An aspartate flanked by proline and glycine, in a loop rich in charged residues, marked the site that an antibody Fv approached on a GIY-YIG nuclease family protein from an Acetobacteraceae bacterium. All structures and binding effects described here were predicted by computation, and none was measured in a laboratory.

Target sequence: MPSSGMGRYYPLTNEEISQAVKVTRPGAYALGHINKGSAFCVDYIGRSDADLADCLKKHAEAKQYPYFKFMCLKSAKAAFEKECNLYHDFKPDGNDKHPEDSKGNTKEKCPRCPKI

Starting Fv: VH: QVQLQQSDAELVKPGASVKISCKASGYDVDGYKLHWVKQKPEQGLEWIGYIIIYYDILKYNEKFKGKATLTADKSSSTAYMQLNSLTSEDSAVYFCKMGDVGYWGQGTTLTVSS VL: DIVMTQSQKFMSTSLGNRVSVTCKASQNIYRRLAWFQQKPGQSPKTLIYSASTRASGVPDRFTGSGSGTDFTLTINNVQSEDLAEYFCQQQFPYPRTFGGGTKLEIK

Predicted structure:
């Protein structure tokens, strides 16, 4: 079972997000559920290029996933690269597509996809 | 907008194989999960699997492992599903579908002769 | 695999009425549920995803509700073009699984 490197999980609620994510920063996140063995199972991988808490609150309002993990990162590029690594590690059931770079910025490249 | 164009209807004999195509057109189509779905008359829908064309990432429903093989051609943005060892139980309409929410192809009717 | 059950195979109604199509999951799927409409001879069309979000271009007389295991598609003010079969699909784990369908007829 791969590791996200993101620490503990939190209930995906506005209250928990506000208490856990106190800075306006880019970041990567995993949304998921808890299995019968009390382990966090990754269902969806995403990122925020600017305001991680705002992005997570939108997911909380959608009520698609009960829990989250997150990591604040120093840049949108670092967030994209972490999102890509998590996506390839977990191959989450809830994502419709591979992560996209920031608004079609071709300078950001997935570290896990082969170059041709 | 995104469009999915499937290959024409097929009439084949038991024991043969068939390869159904699904050409995706539109921008940024190759990064989505492209699902395959089987529909038999009066029996509803079954999910076969998906492929992500650009990344060649795929997943099968265990029920269809050995029956279906999913491949793709990045240069033409085309996904393929090969069905092997055909029987009358394989007679159905087969759809490709972009993502969980996106558009459906027009369907390809497969008739295994009887 | 998660079993999706649509207990009503056929429903009949009159123009302008309200109808509800139900769908039950064999285990908690949270709100990971979509509804599809399939008119005779056509491909399915997405109506609702995430249990209650209408897809683009879907009239607001189609509404989705529910969470966990029990889900409902409600069609208000039924129109003649609503003559179709309606399927639910869970979108929580793989394999994705569909309900058996509910055919809506107009008297």
């Amino acid at each position: 079972m791969p590791s996200s490197g993101m620490g503990r999980y939190y209930p995906l609620t506005n209250e928990e997000i506000s208490q856990a994510v106190k800075v306006t920063r880019p970041g990567a996140y995993a949304l998921g559920h808890i299995n019968k063995g009390s382990a966090f199972c990754v269902d969806y991988i995403g990122r925020s290029d600017a305001d991680l808490a705002d992005c997570l609150k939108k997911h909380a309002e959608a009520k698609q996933y009960p829990y989250f993990k997150f990591m604040c990162l120093k840049s949108a590029k670092a967030a994209f690269e972490k999102e890509c690594n998590l996506y390839h590690d977990f191959k989450p059931d809830g994502n419709d597509k591979h992560p996209e770079d920031s608004k079609g910025n071709t300078k950001e490249k997935c570290p896990r996809c082969p170059k041709i | 907008q995104v469009q999915l164009q499937q290959s024409d209807a097929e009439l084949v004999k038991p024991g043969a194989s068939v390869k159904i195509s699904c050409k995706a057109s539109g921008y940024d189509v190759d990064g989505y999960k492209l699902h395959w779905v089987k529909q038999k008359p009066e029996q509803g829908l079954e999910w076969i699997g998906y492929i992500i064309i650009y990344y060649d990432i795929l997943k099968y429903n265990e029920k269809f492992k050995g029956k279906a093989t999913l491949t793709a051609d990045k240069s033409s943005s085309t996904a393929y599903m090969q069905l092997n060892s055909l029987t009358s139980e394989d007679s159905a309409v087969y759809f490709c579908k972009m993502g969980d929410v996106g558009y459906w192809g027009q369907g390809t009717t497969l008739t295994v002769s009887s | 695999d998660i079993v999706m059950t649509q207990s009503q195979k056929f429903m009949s109604t009159s123009l302008g009425n309200r109808v509800s199509v139900t769908c039950k999951a064999s285990q908690n799927i949270y709100r990971r549920l979509a509804w599809f409409q399939q008119k005779p001879g056509q491909s399915p069309k997405t109506l609702i995803y995430s249990a209650s979000t209408r897809a683009s271009g879907v009239p607001d007389r189609f509404t989705g509700s529910g969470s966990g295991t029990d889900f409902t598609l409600t069609i208000n003010n039924v129109q003649s073009e609503d003559l179709a079969e309606y399927f639910c699909q869970q979108q929580f784990p793989y394999p994705r699984t569909f309900g058996g369908g509910t055919k809506l007829e107009i008297k």

HC and LC denote the antibody's heavy and light chains, each numbered sequentially. Every step was made on, and compared with, the best design so far.

## Step 1

LC p.Tyr30Asn was predicted to bind far more weakly. The tyrosine, in CDR-L1, had rested against target His33 and Pro66, whereas the variant could not be placed reliably on the target. A small polar amide probably could not replace the broad ring surface.

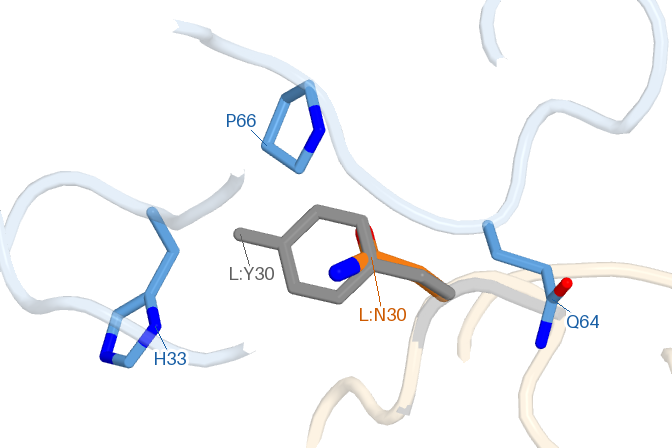
LC p.Tyr30Asn with target His33, Gln64 and Pro66; in close-ups the old side chain is gray, the new one orange and the target blue. Only one of the repeated predictions is pictured each time, with dashes for its possible hydrogen bonds; the discussion ignores those that don't recur across predictions.

## Step 2

HC p.Asp100Lys + LC p.Tyr30Leu + LC p.Tyr94Trp had a strongly negative predicted effect. The original residues had contacted target Asp96, His33 and Pro66, and Asp93, respectively. No dependable complex emerged, and the loss could not be assigned to one replacement.

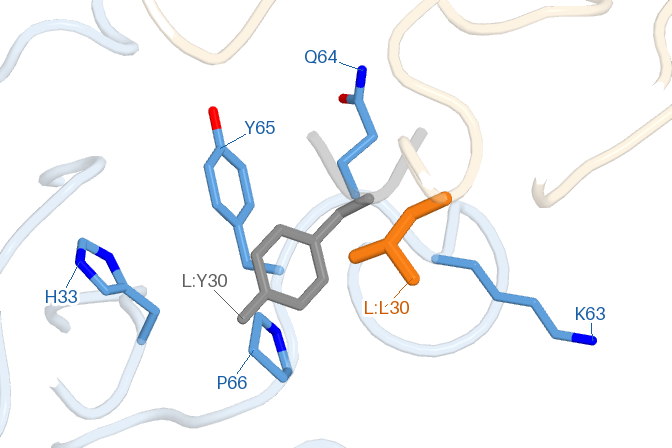
LC p.Tyr30Leu with target His33 and Lys63 to Pro66.

## Step 3

LC p.Tyr30Val + LC p.Ser50His was a much poorer predicted binder, again with an uncertain binding mode. LC Ser50 had lain against target Gln64. Histidine may have fitted badly there, but removal of the LC Tyr30 ring was common to all the variants up to this point.

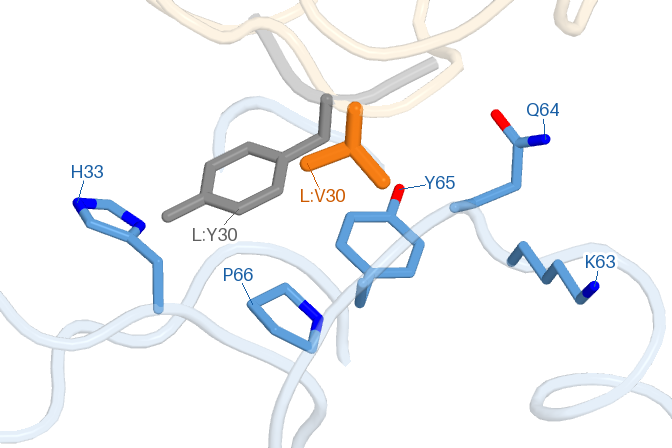
LC p.Tyr30Val with target His33 and Lys63 to Pro66.

## Step 4

HC p.Asp100Arg was predicted to boost binding and was carried forward. This CDR-H3 aspartate had placed its negative charge near target Asp96. Arginine kept the backbone hydrogen bond, packed against Asp96 and formed a salt bridge with it, plausibly turning repulsion into attraction. Elsewhere, LC Arg32 paired with target Asp43, while LC Tyr30 and Phe92 lost contact with target His33.

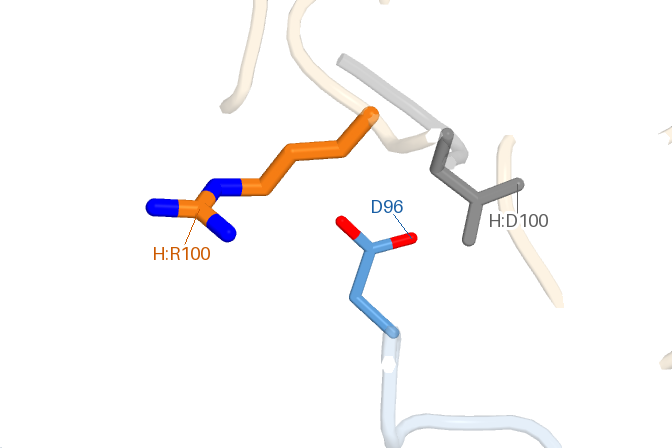
HC p.Asp100Arg with target Asp96.

## Step 5

LC p.Tyr30Ile + LC p.Tyr94Pro was predicted to diminish binding sharply. The tyrosines had engaged target Pro66 and Asp93, and no trustworthy arrangement was found without them. Besides the loss of both rings, proline's lack of a backbone NH may have disrupted hydrogen bonding to Asp93.

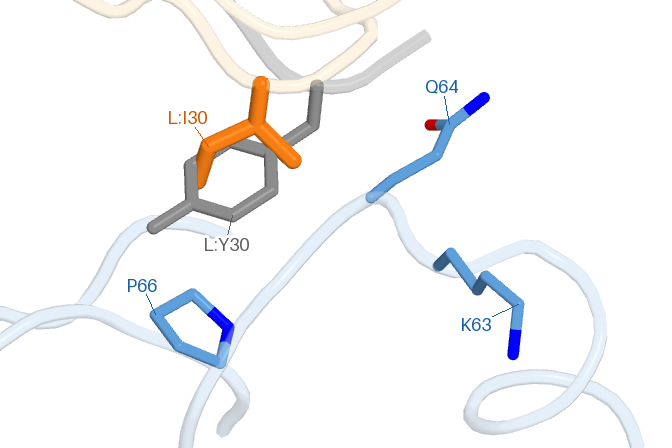
LC p.Tyr30Ile with target Lys63, Gln64 and Pro66.

## Step 6

HC p.Ile57Tyr + LC p.Ser50Met + LC p.Tyr94Phe was a better predicted binder, and all three replacements were kept. HC Tyr57, in CDR-H2, preserved packing on target Lys91. LC Met50 settled against target Gln64, which serine had only grazed. LC Phe94 still lay against target Asp93, though without the tyrosine's hydrogen bonds in this model, and HC Lys59 gained a salt bridge to that aspartate. Fuller packing and the new charge pair may both have helped, but no replacement was tested alone.

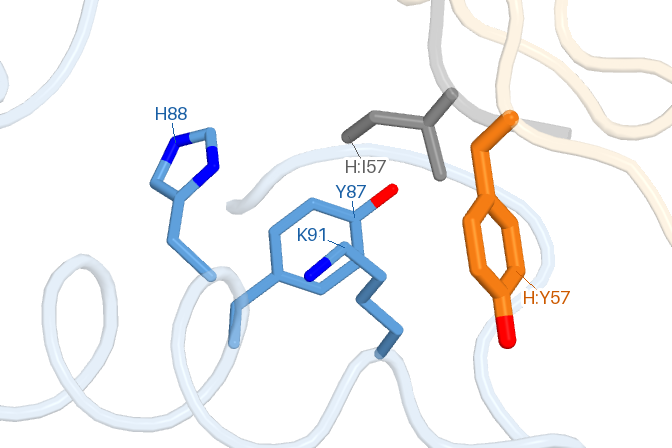
HC p.Ile57Tyr with target Tyr87, His88 and Lys91.

## Step 7

With HC p.Gly31Gln + HC p.Gly99Leu, the predicted effect was negative. Both glycines had skimmed the target loop around Asp96. The new side chains packed on target His98 and Asp96, respectively, but HC Tyr32 lost its packing on Asp96. The added bulk may have displaced an existing fit.

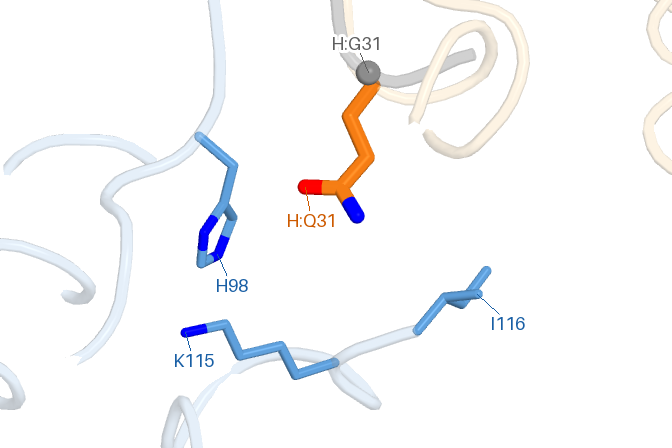
HC p.Gly31Gln with target His98, Lys115 and Ile116.

## Step 8

HC p.Gly31Ser + HC p.Tyr57Asp + LC p.Phe94Arg was predicted to bind more weakly. HC Ser31 made a backbone hydrogen bond with target His98, and HC Asp57 traded packing on target Lys91 for a hydrogen bond to Tyr87. LC Arg94 formed a salt bridge with target Asp93, but HC Lys59 lost its own. The new polar contacts apparently did not compensate for what was given up, including two aromatic rings.

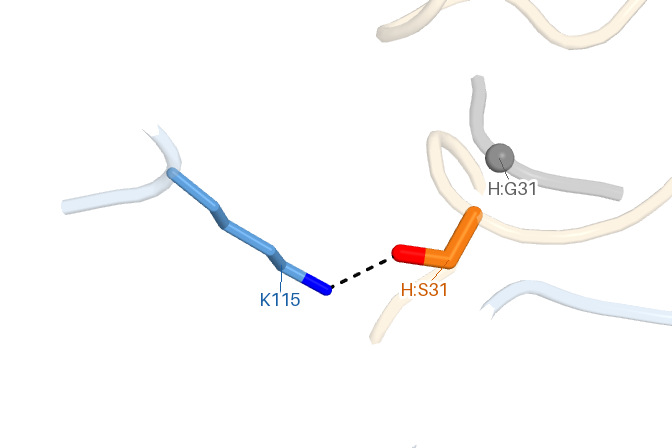
HC p.Gly31Ser with target Lys115.

## Step 9

HC p.Ile52Gly left predicted binding essentially unchanged and was not kept. The isoleucine had only brushed target Tyr87. Glycine made no lasting contact, and HC Tyr57 packed on Tyr87 instead, suggesting that the isoleucine was dispensable.

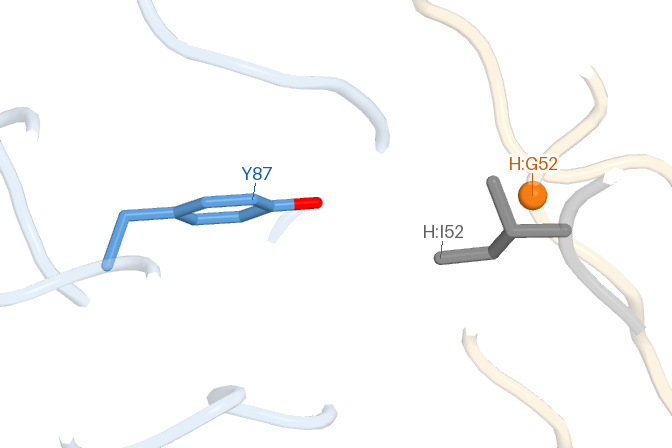
HC p.Ile52Gly with target Tyr87.

## Step 10

HC p.Val29Ser + LC p.Phe92Ser was predicted to bind more tightly and became the best design so far. Neither residue at HC position 29 touched the target consistently. In CDR-L3, Phe92 had packed on target Asp93 and Gly94, whereas serine only approached Tyr65 and Asp93. The contacts did not explain the gain.

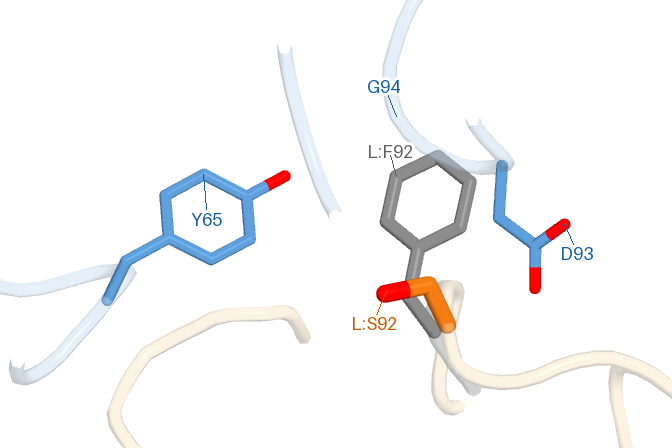
LC p.Phe92Ser with target Tyr65, Asp93 and Gly94.

## Step 11

HC p.Lys33Met + LC p.Phe94Tyr was a poorer predicted binder. The CDR-H1 lysine had donated hydrogen bonds to the backbone of target Pro92 and Asn95. Methionine, which lacks the amino group, packed on Asn95 and Asp96 and kept only the backbone-to-backbone bond with Asp96. LC Tyr94 contacted target Asp93 as phenylalanine had. Loss of the lysine's bonds was a plausible cause, although HC Asp28 and Asp30 also lost salt bridges to target lysines.

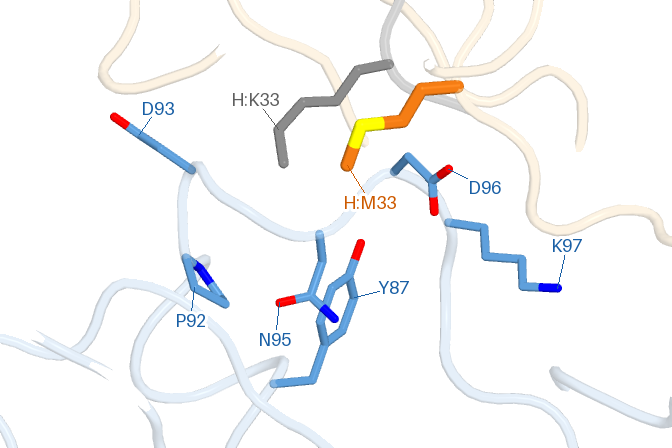
HC p.Lys33Met with target Tyr87, Pro92, Asp93 and Asn95 to Lys97.

## Step 12

The predicted effect of LC p.Arg31His + LC p.Ser92Gln was neutral, and neither was retained. LC His31 kept the packing and backbone bond with target Lys63 but lost the bond to Ala62. LC Gln92 added hydrogen bonds to target Tyr65 and the Asp43 backbone, while LC Phe94 lost its backbone bond to target Asp93. Gains and losses may have cancelled.

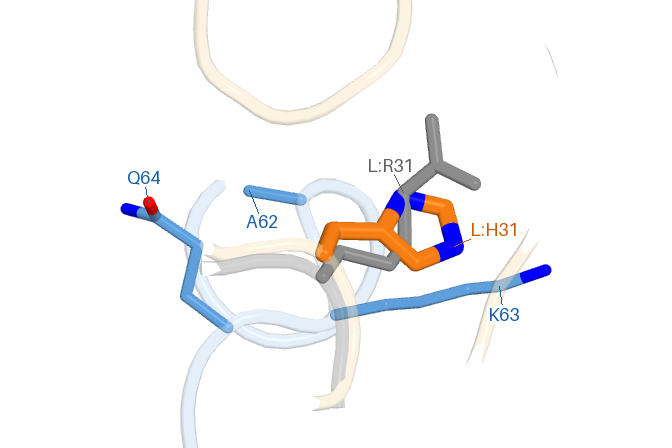
LC p.Arg31His with target Ala62, Lys63 and Gln64.

## Step 13

LC p.Tyr30Phe made no appreciable difference to predicted binding, and tyrosine stayed. Phenylalanine lay against target Gln64 and Pro66 just as tyrosine had, implying that the hydroxyl contributed little.

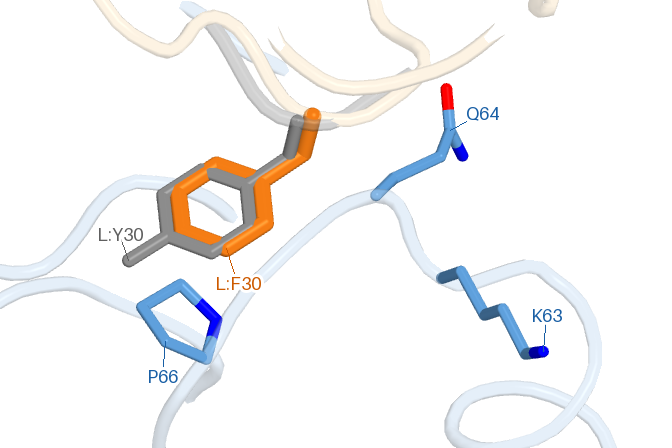
LC p.Tyr30Phe with target Lys63, Gln64 and Pro66.

## Step 14

HC p.Tyr54Arg + LC p.Arg31Gln + LC p.Phe94Tyr was predicted to diminish binding. HC Tyr54 had packed on target Lys115 and bonded to its backbone; arginine instead lay near the like charge of target Lys107. LC Gln31 kept packing on target Lys63 but lost the hydrogen bonds to Ala62 and Lys63, while LC Tyr94 added a bond to the target Asp93 backbone. The salt bridges of HC Asp28 and Asp30 disappeared again. Repulsion and lost bonds could each have contributed.

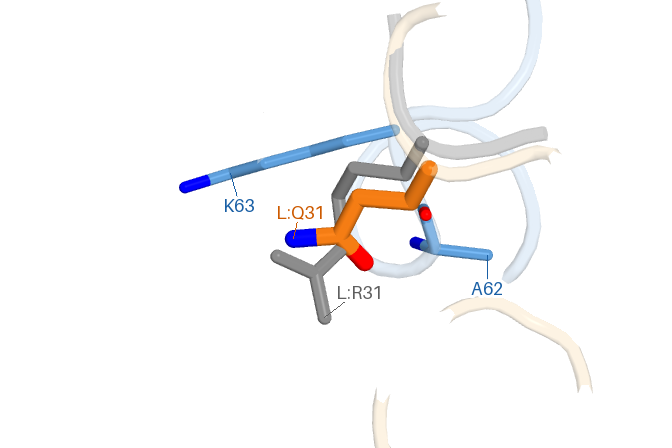
LC p.Arg31Gln with target Ala62 and Lys63.

## Step 15

HC p.Asp28Arg was an equivalent predicted binder and was not adopted. The aspartate had paired with target Lys97 and Lys115, close to the like charge of Glu100. Arginine reached target Gly104 and Thr106 and paired with Glu108, while HC Asp30 and Tyr54 moved from target Lys115 to Lys107. This mixed-charge surface seemed to offer partners for either sign.

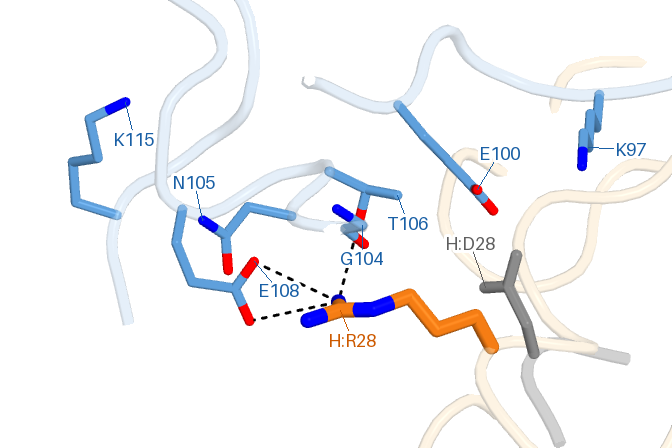
HC p.Asp28Arg with target Lys97, Glu100, Gly104 to Thr106, Glu108 and Lys115.

## Step 16

Predicted binding stayed level with LC p.Arg31Lys + LC p.Met50Ser, which was set aside. LC Lys31 preserved the contacts with target Lys63 and exchanged the bond to Ala62 for one to Gln64. LC Ser50 gave up most of the packing on target Gln64, suggesting that methionine was not essential, at least alongside this lysine.

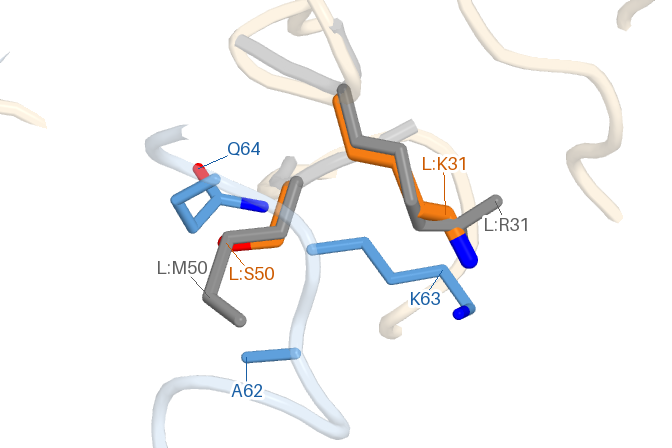
LC p.Arg31Lys + LC p.Met50Ser with target Ala62, Lys63 and Gln64.

## Step 17

For LC p.Tyr30Ile, the predicted effect was strongly negative. Isoleucine still packed on target Gln64 and Pro66 and also reached Tyr65, so lost partners did not explain the drop. Given that phenylalanine was tolerated, a flat aromatic face probably suited this surface better than a branched aliphatic chain.

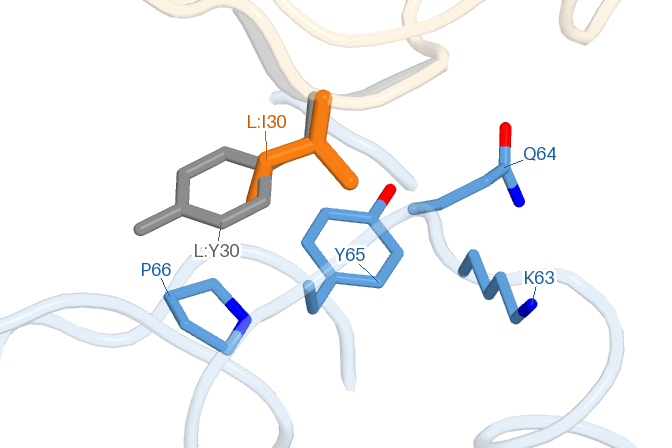
LC p.Tyr30Ile with target Lys63 to Pro66.

## Overall best design

The design from step 10 was the best overall and a far better predicted binder than the start, with a confidently modelled interface. It carried HC p.Val29Ser + HC p.Ile57Tyr + HC p.Asp100Arg + LC p.Ser50Met + LC p.Phe92Ser + LC p.Tyr94Phe.

Final Fv: VH: QVQLQQSDAELVKPGASVKISCKASGYDSDGYKLHWVKQKPEQGLEWIGYIIIYYDYLKYNEKFKGKATLTADKSSSTAYMQLNSLTSEDSAVYFCKMGRVGYWGQGTTLTVSS VL: DIVMTQSQKFMSTSLGNRVSVTCKASQNIYRRLAWFQQKPGQSPKTLIYMASTRASGVPDRFTGSGSGTDFTLTINNVQSEDLAEYFCQQQSPFPRTFGGGTKLEIK

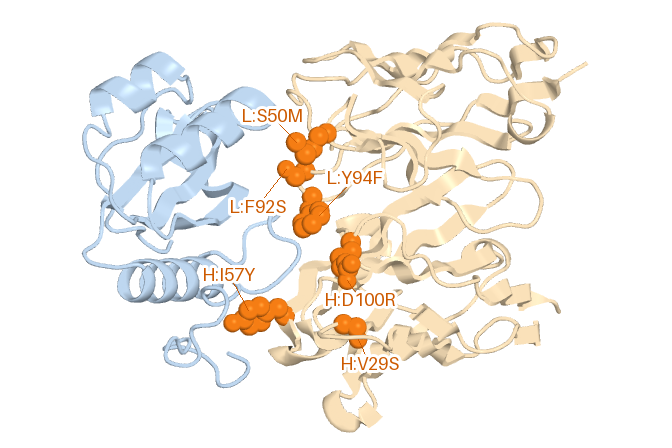
The whole final complex, with the target pale blue, the binder pale orange and side chains differing from the start as orange spheres.

## What the predictions favored

The clearest preference was for tyrosine or phenylalanine at LC position 30, against target Gln64 and Pro66. Every variant with asparagine, leucine, valine or isoleucine there was predicted to bind far more weakly. Neighboring LC position 31 tolerated arginine, lysine or histidine, each preserving the backbone bond to target Lys63.

Along the target loop from Pro92 to Asp96, the predictions favored positive, hydrogen-bonding side chains: HC Lys33 for the backbone, HC Lys59 for Asp93, and arginine rather than aspartate at HC position 100. That arginine was the only gain isolated to one replacement, although its salt bridge was not evident in the final model. Aromatic residues supplied much of the packing: HC Tyr32 on target Asp96 and Lys97, HC Tyr54, Tyr55 and Tyr57 across target His88, Lys91, His98 and Lys115, and LC Phe94 on target Asp93. HC Asp28 and Asp30 met target lysines, though position 28 accepted either charge.

Changes to avoid, on the less certain evidence of combined replacements, were added bulk at HC Gly31 and Gly99, removal of the HC Lys33 amino group, and charged residues in place of the rings at HC positions 54 and 57 or LC position 94.